A minibinder for archaeal ribosomal protein S6

A tyrosine lies among leucine, isoleucine and valine side chains on a helical face of the archaeal 30S ribosomal protein S6, forming a nonpolar patch fringed with lysines. This face is the target of a 73-residue minibinder. Nothing here has been tested in an assay: the structures and all effects on binding are a model's predictions.

Target sequence: MKYSAIILVEGDSKIIKLFESEEKKFNNKRAFYKLNKKNGLIEFNIQAEDSTALRAMLNSITKNLIVYEKIKWITKQKKK

Starting binder sequence: NKRFRVRMLIRAKDGDDFSEEDKEVIEEEVGEIELEVDDEEEAREQAENALGFAKRVAEENGYELTFEIEELQ

Predicted starting complex, target first:
Amino acid sequence: MKYSAIILVEGDSKIIKLFESEEKKFNNKRAFYKLNKKNGLIEFNIQAEDSTALRAMLNSITKNLIVYEKIKWITKQKKK
Amino acid sequence: NKRFRVRMLIRAKDGDDFSEEDKEVIEEEVGEIELEVDDEEEAREQAENALGFAKRVAEENGYELTFEIEELQ
């Protein structure tokens, strides 16, 4: 059985470069993602062989997005 | 298996735009991971695999990223 998911992010295209560097570490034979810029959005196209692998991939991506947002927020506060 | 908490921390790095006062105050937690693995060596390996993204984001913004591992009882 195969599962897919799409995450759409409004944001700086620098996210693509950062996540592409991580792609090799997280992609495996049970799940992977590919990145596109589409209509001004960043698209994570995720595929997984089973729901457990899908959940793990989604968790990995969203955890990194949370850290990205936190660091950008801290930087904005400190440079005010 | 044992449970570990990995805290991700940032602090100011050379050449950033922060004041010396801000540098002294900045060591902030930006995330954490809980792991259930056999020992600290395995926890450290999994943390290193998970932290590449955060490290690059921190460096782009003038920070150094480190992590602390603590075994949970």

At the start, the binder's second helix lays F53 and V57 against that tyrosine, target Y68, and against target L18 nearby. Its first helix reaches the target's K70, I71, I74 and K78. Each design below makes one or two swaps in the template, meaning the best binder so far. Swaps always name binder residues.

1. F53G+R56H changes two residues of the second helix. F53 rests against target L18, F19, E22, N64 and Y68, while R56 forms a salt bridge with target E22. The pair is predicted to diminish binding sharply, and the binder can no longer be placed reliably. Losing a large nonpolar surface and a charge pair together is a likely cause, though their shares cannot be separated.

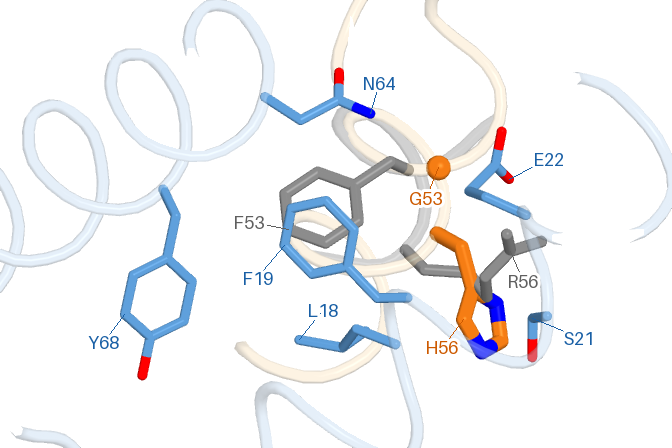
F53G+R56H is laid onto the earlier pose, with old side chains gray, new ones orange and target L18, F19, S21, E22, N64 and Y68 blue. Each close-up shows one of several predicted models, with close polar atoms joined by dashes; the text follows the consensus of the predictions, so the two can differ.

2. F53Y+E60M adds a hydroxyl to the same ring and replaces a second-helix glutamate that only grazes target L18. This design is predicted to diminish binding. Its placement is uncertain, so no new contacts can be read. Burying a hydroxyl among nonpolar groups may be costly, but the methionine could also be responsible.

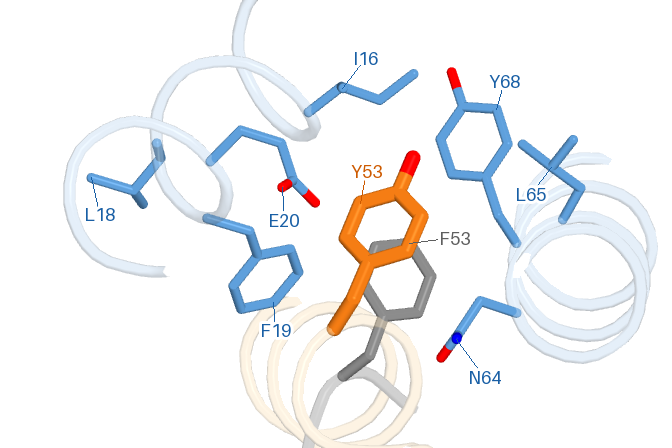
F53Y is shown with target residues including L18, F19, N64 and Y68.

3. A50Y puts a large ring on the second helix, where alanine has no persistent contact with the target. The swap is predicted to diminish binding. No dependable arrangement of the complex emerges, perhaps because tyrosine needs more room than the facing surfaces allow.

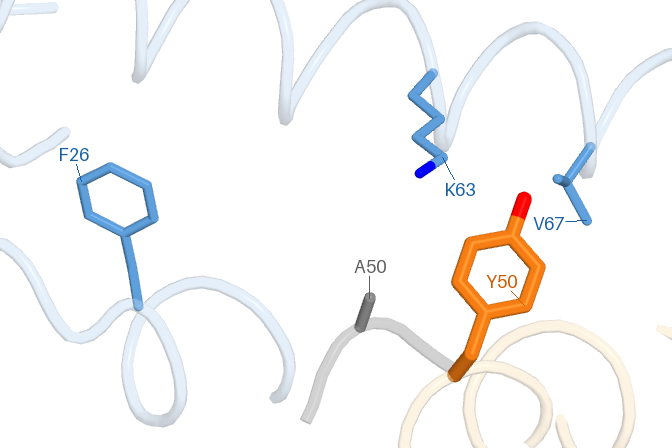
A50Y is shown with target F26, K63 and V67.

4. R56Y removes the arginine that pairs with target E22 and lies near the like charge of target K25. It is predicted to diminish binding greatly, and the starting binder remains the template. The variant has no trustworthy placement. The salt bridge is plausibly worth more than any relief from repulsion by the lysine.

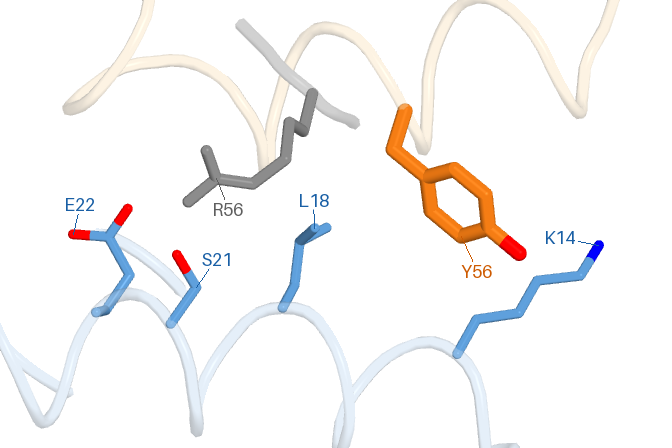
R56Y is shown with target K14, L18, S21 and E22.

5. V57F enlarges a second-helix residue that touches target L18, Y68 and I71. The swap is predicted to boost binding and enters the template. Phenylalanine keeps those partners and reaches target K72, probably filling the patch more completely. The binder also shifts: its F18 meets target I74, and its I26 and E29 engage target K70, the latter through a salt bridge. Binder I10 leaves target I74, and binder D17 leaves target K79.

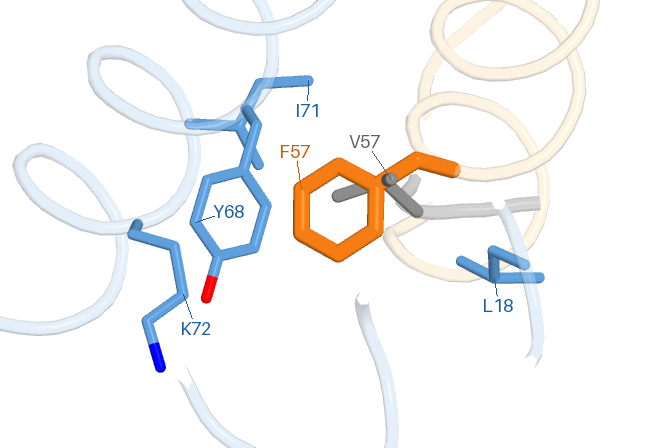
V57F is shown with target L18, Y68, I71 and K72.

6. E32P alters the loop after the first helix, where glutamate just brushes target K63. This design is predicted to boost binding and becomes the template. Binder P32 and G31 now make backbone hydrogen bonds with target K63, and binder Y63 gains a hydrogen bond to target K78. Proline restricts backbone rotation and may hold the loop's carbonyls where the lysine can reach them.

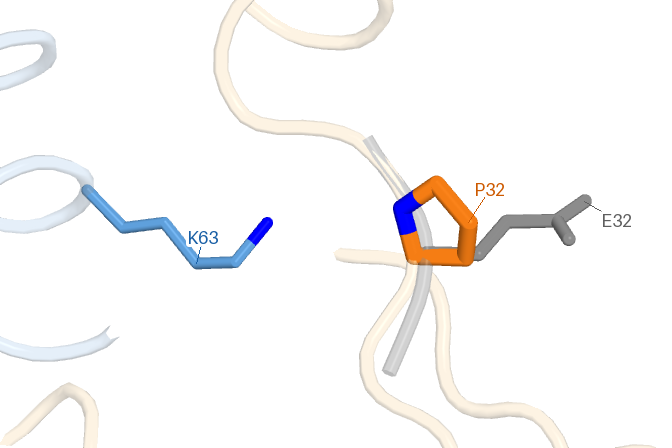
E32P is shown with target K63.

7. F53I substitutes a branched aliphatic chain for the ring, which in this template touches target I15, L18, F19, N64 and Y68. Predicted binding is essentially unchanged, and the swap is not kept. Isoleucine trades target I15 and Y68 for E22 and F26 while preserving a backbone hydrogen bond to target N64. In this setting, the position apparently does not need an aromatic ring.

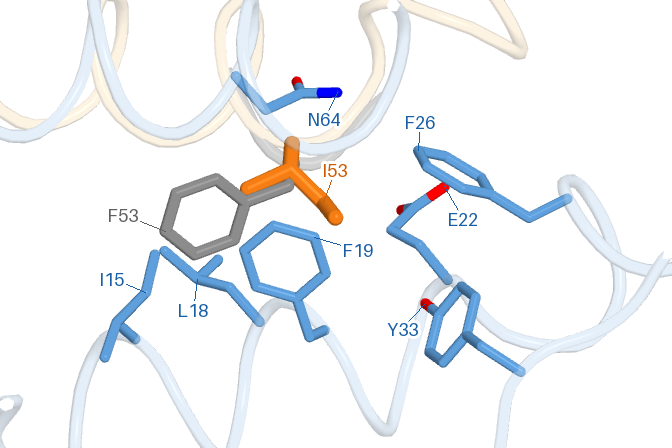
F53I is shown with target residues including I15, L18, F19, E22, F26 and N64.

8. G52R adds a long, positive side chain where a second-helix glycine makes only faint contact with target E22 and N64. Binding is predicted to stay about level, so the template keeps glycine. The arginine forms a salt bridge with target E22 but also approaches target K25, which loses its contact with binder N49. Attraction and repulsion may roughly cancel.

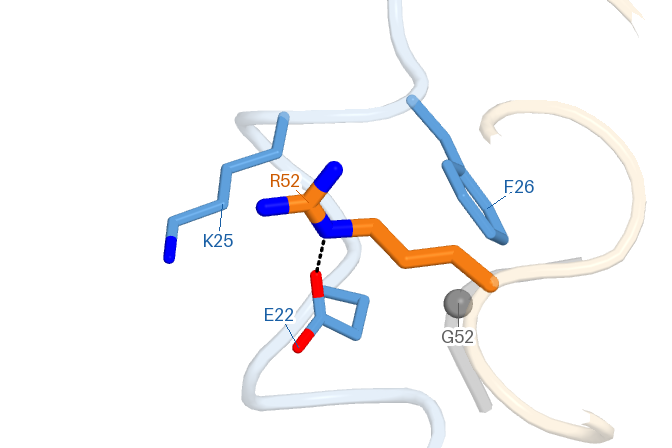
G52R is shown with target E22, K25 and F26.

9. F57V restores the original valine in place of the ring lying against target L18, Y68, I71 and K72. The reversal is predicted to diminish binding severely, and F57 stays. With valine, the binder has no reliable position on the target. This agrees with design 5 and suggests that the larger side chain anchors the helix.

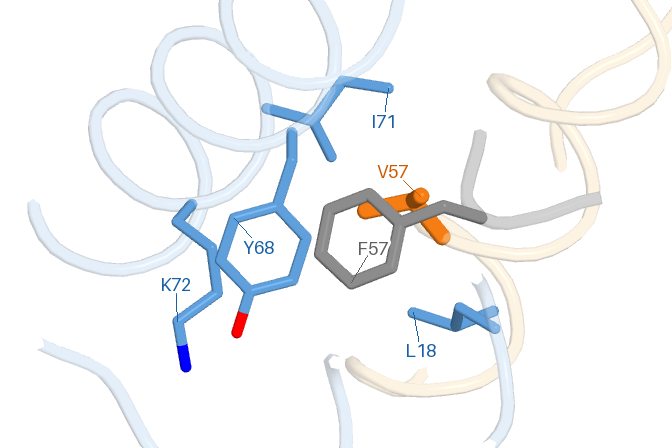
F57V is shown with target L18, Y68, I71 and K72.

10. V25Q+F53V replaces a first-helix valine that skims target K70 and the ring that touches target I15, L18, F19, N64 and Y68. Together the swaps are predicted to boost binding, and both are carried forward. Binder Q25 remains at the margin. V53 contacts target L18, F19, E22 and N64 and retains the backbone hydrogen bond, while binder E60 loses a salt bridge to target K14. A compact residue may seat the helix better, or glutamine may suit an exposed position, but the contacts do not settle which matters.

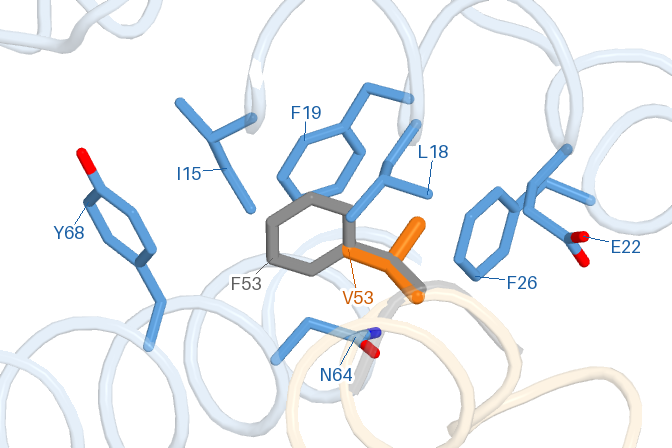
F53V is shown with target I15, L18, F19, E22, F26, N64 and Y68.

11. M8H+E29L changes a first-strand methionine that leans on target V67 and the first-helix glutamate paired with target K70. The combination is predicted to diminish binding and is dropped. Histidine finds no lasting partner, and leucine touches target I66 instead of the lysine. Binder F18 also loses target I74, although the salt bridge from binder E60 to target K14 returns. The lost packing, the lost pairing with K70, or both could account for the result.

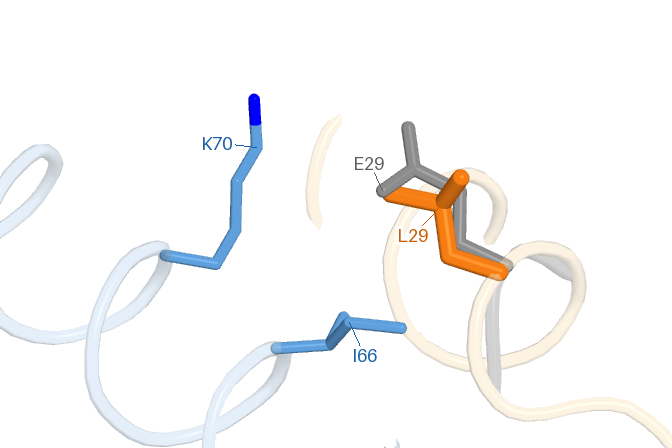
E29L is shown with target I66 and K70.

12. A50S+A54I enlarges two second-helix alanines. In the template, A50 makes backbone hydrogen bonds with target S60 and N64, while A54 bonds similarly to N64 and nestles against it and target V67. This design is predicted to diminish binding steeply. Serine adds a hydrogen bond to target S60 and isoleucine reaches target Y68, yet binder R56 loses target L18 and S21. Extra bulk probably disturbs the close fit of the helix, outweighing the added contacts.

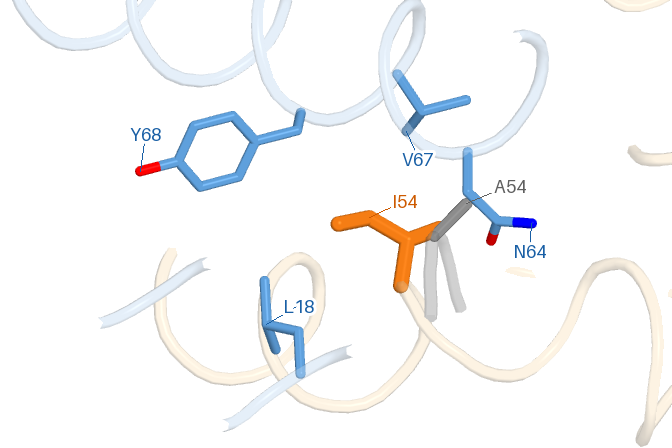
A54I is shown with target L18, N64, V67 and Y68.

13. I10N puts a polar amide in the first strand, where isoleucine only lightly meets target I71. The swap is predicted to diminish binding by a wide margin. Asparagine has no consistent target contact, but so small an interface change hardly explains the result. I10 may instead support the binder's own hydrophobic core.

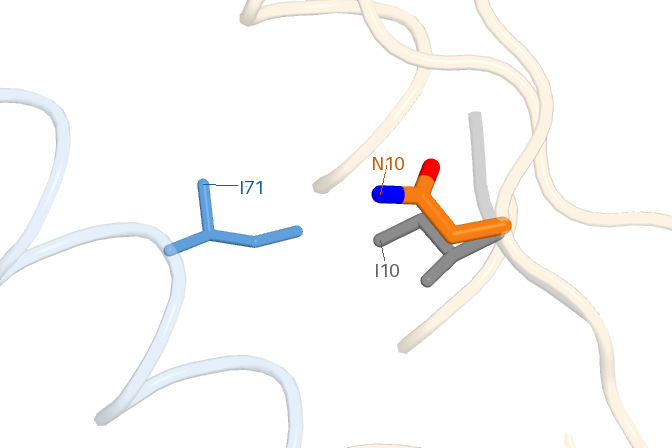
I10N is shown with target I71.

14. I26E introduces a negative charge at a first-helix position lying against target K70. It is predicted to diminish binding strongly. Glutamate still touches the lysine but forms no salt bridge, and nearby contacts rearrange, with binder D22 losing target I74 and binder V30 exchanging target K63 for V67. Isoleucine likely suits the lysine's hydrocarbon stem, where a partly buried carboxylate would be costly.

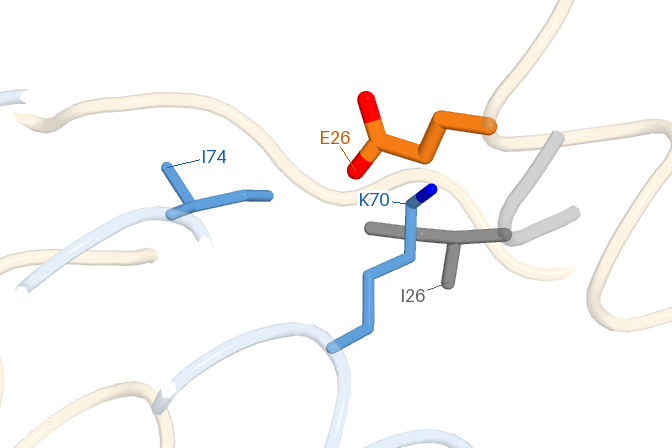
I26E is shown with target K70 and I74.

15. E29L+L51I replaces the glutamate paired with target K70 and a second-helix leucine resting on target K63. The two swaps are predicted to diminish binding and are not retained. L29 again touches target I66, while I51 has only glancing contact with target K63 and N64. The parallel with design 11 points to the lost salt bridge, although E29L is never tried alone.

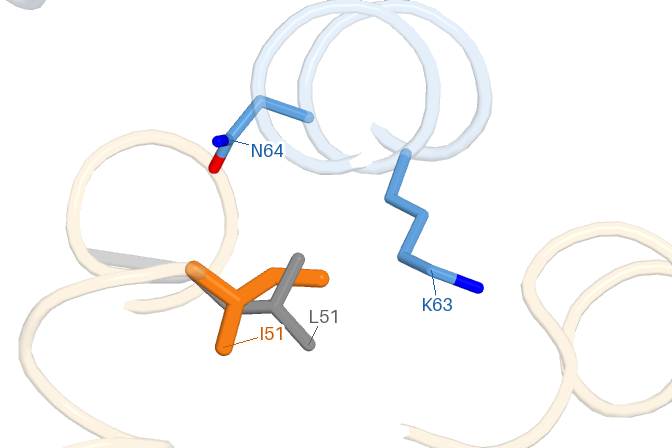
L51I is shown with target K63 and N64.

16. A54T+Y63I changes the alanine beside target N64 and V67 and a third-strand tyrosine that contacts target I71. This pair is predicted to diminish binding greatly, leaving the template as it is. Threonine hydrogen-bonds to target N64 in place of the earlier backbone bond, and isoleucine touches target I71 and I74. Binder R56 loses target L18 and S21, just as in design 12. Crowding at position 54 is a plausible common cause, though neither design isolates it.

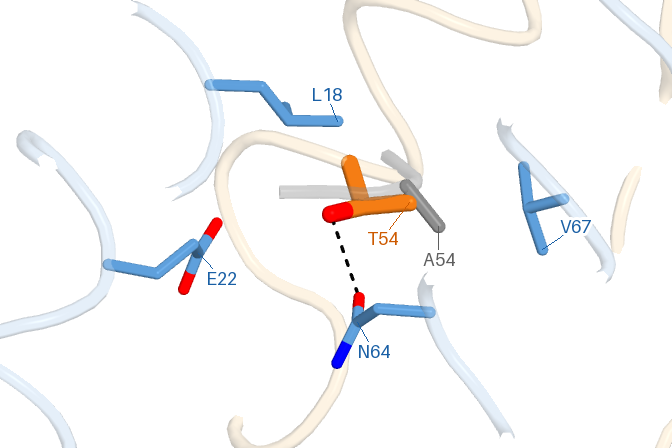
A54T is shown with target L18, E22, N64 and V67.

The best binder overall is design 10, which carries V25Q+E32P+F53V+V57F. Together these swaps are predicted to boost binding greatly over the start, and the interface is modelled with confidence.

Final binder sequence: NKRFRVRMLIRAKDGDDFSEEDKEQIEEEVGPIELEVDDEEEAREQAENALGVAKRFAEENGYELTFEIEELQ

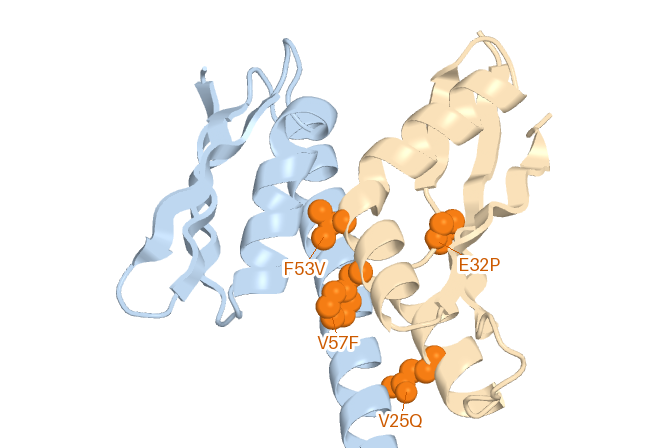
The final complex shows the target in pale blue and the binder in pale orange, with side chains that differ from the start as orange spheres.

The predictions favor a binder whose second helix lies close against the target's L18, N64, V67, Y68 and I71. On that helix, position 57 does best with a large nonpolar side chain, phenylalanine rather than valine. Once F57 and P32 are present, a smaller hydrophobic residue such as valine or isoleucine serves at 53. Arginine is favored at 56, opposite target E22, and alanine at 50 and 54, where the helix approaches target S60 and N64.

Around this center, the target's lysines offer both polar tips and nonpolar stems. The predictions favor binder P32 in the loop beside target K63, and binder I26, probably together with E29, against target K70. They argue against added bulk at the close-fitting alanines, the loss of R56, and polar replacements for binder I10 or I26. Additional contacts or a nearby opposite charge do not by themselves ensure better predicted binding.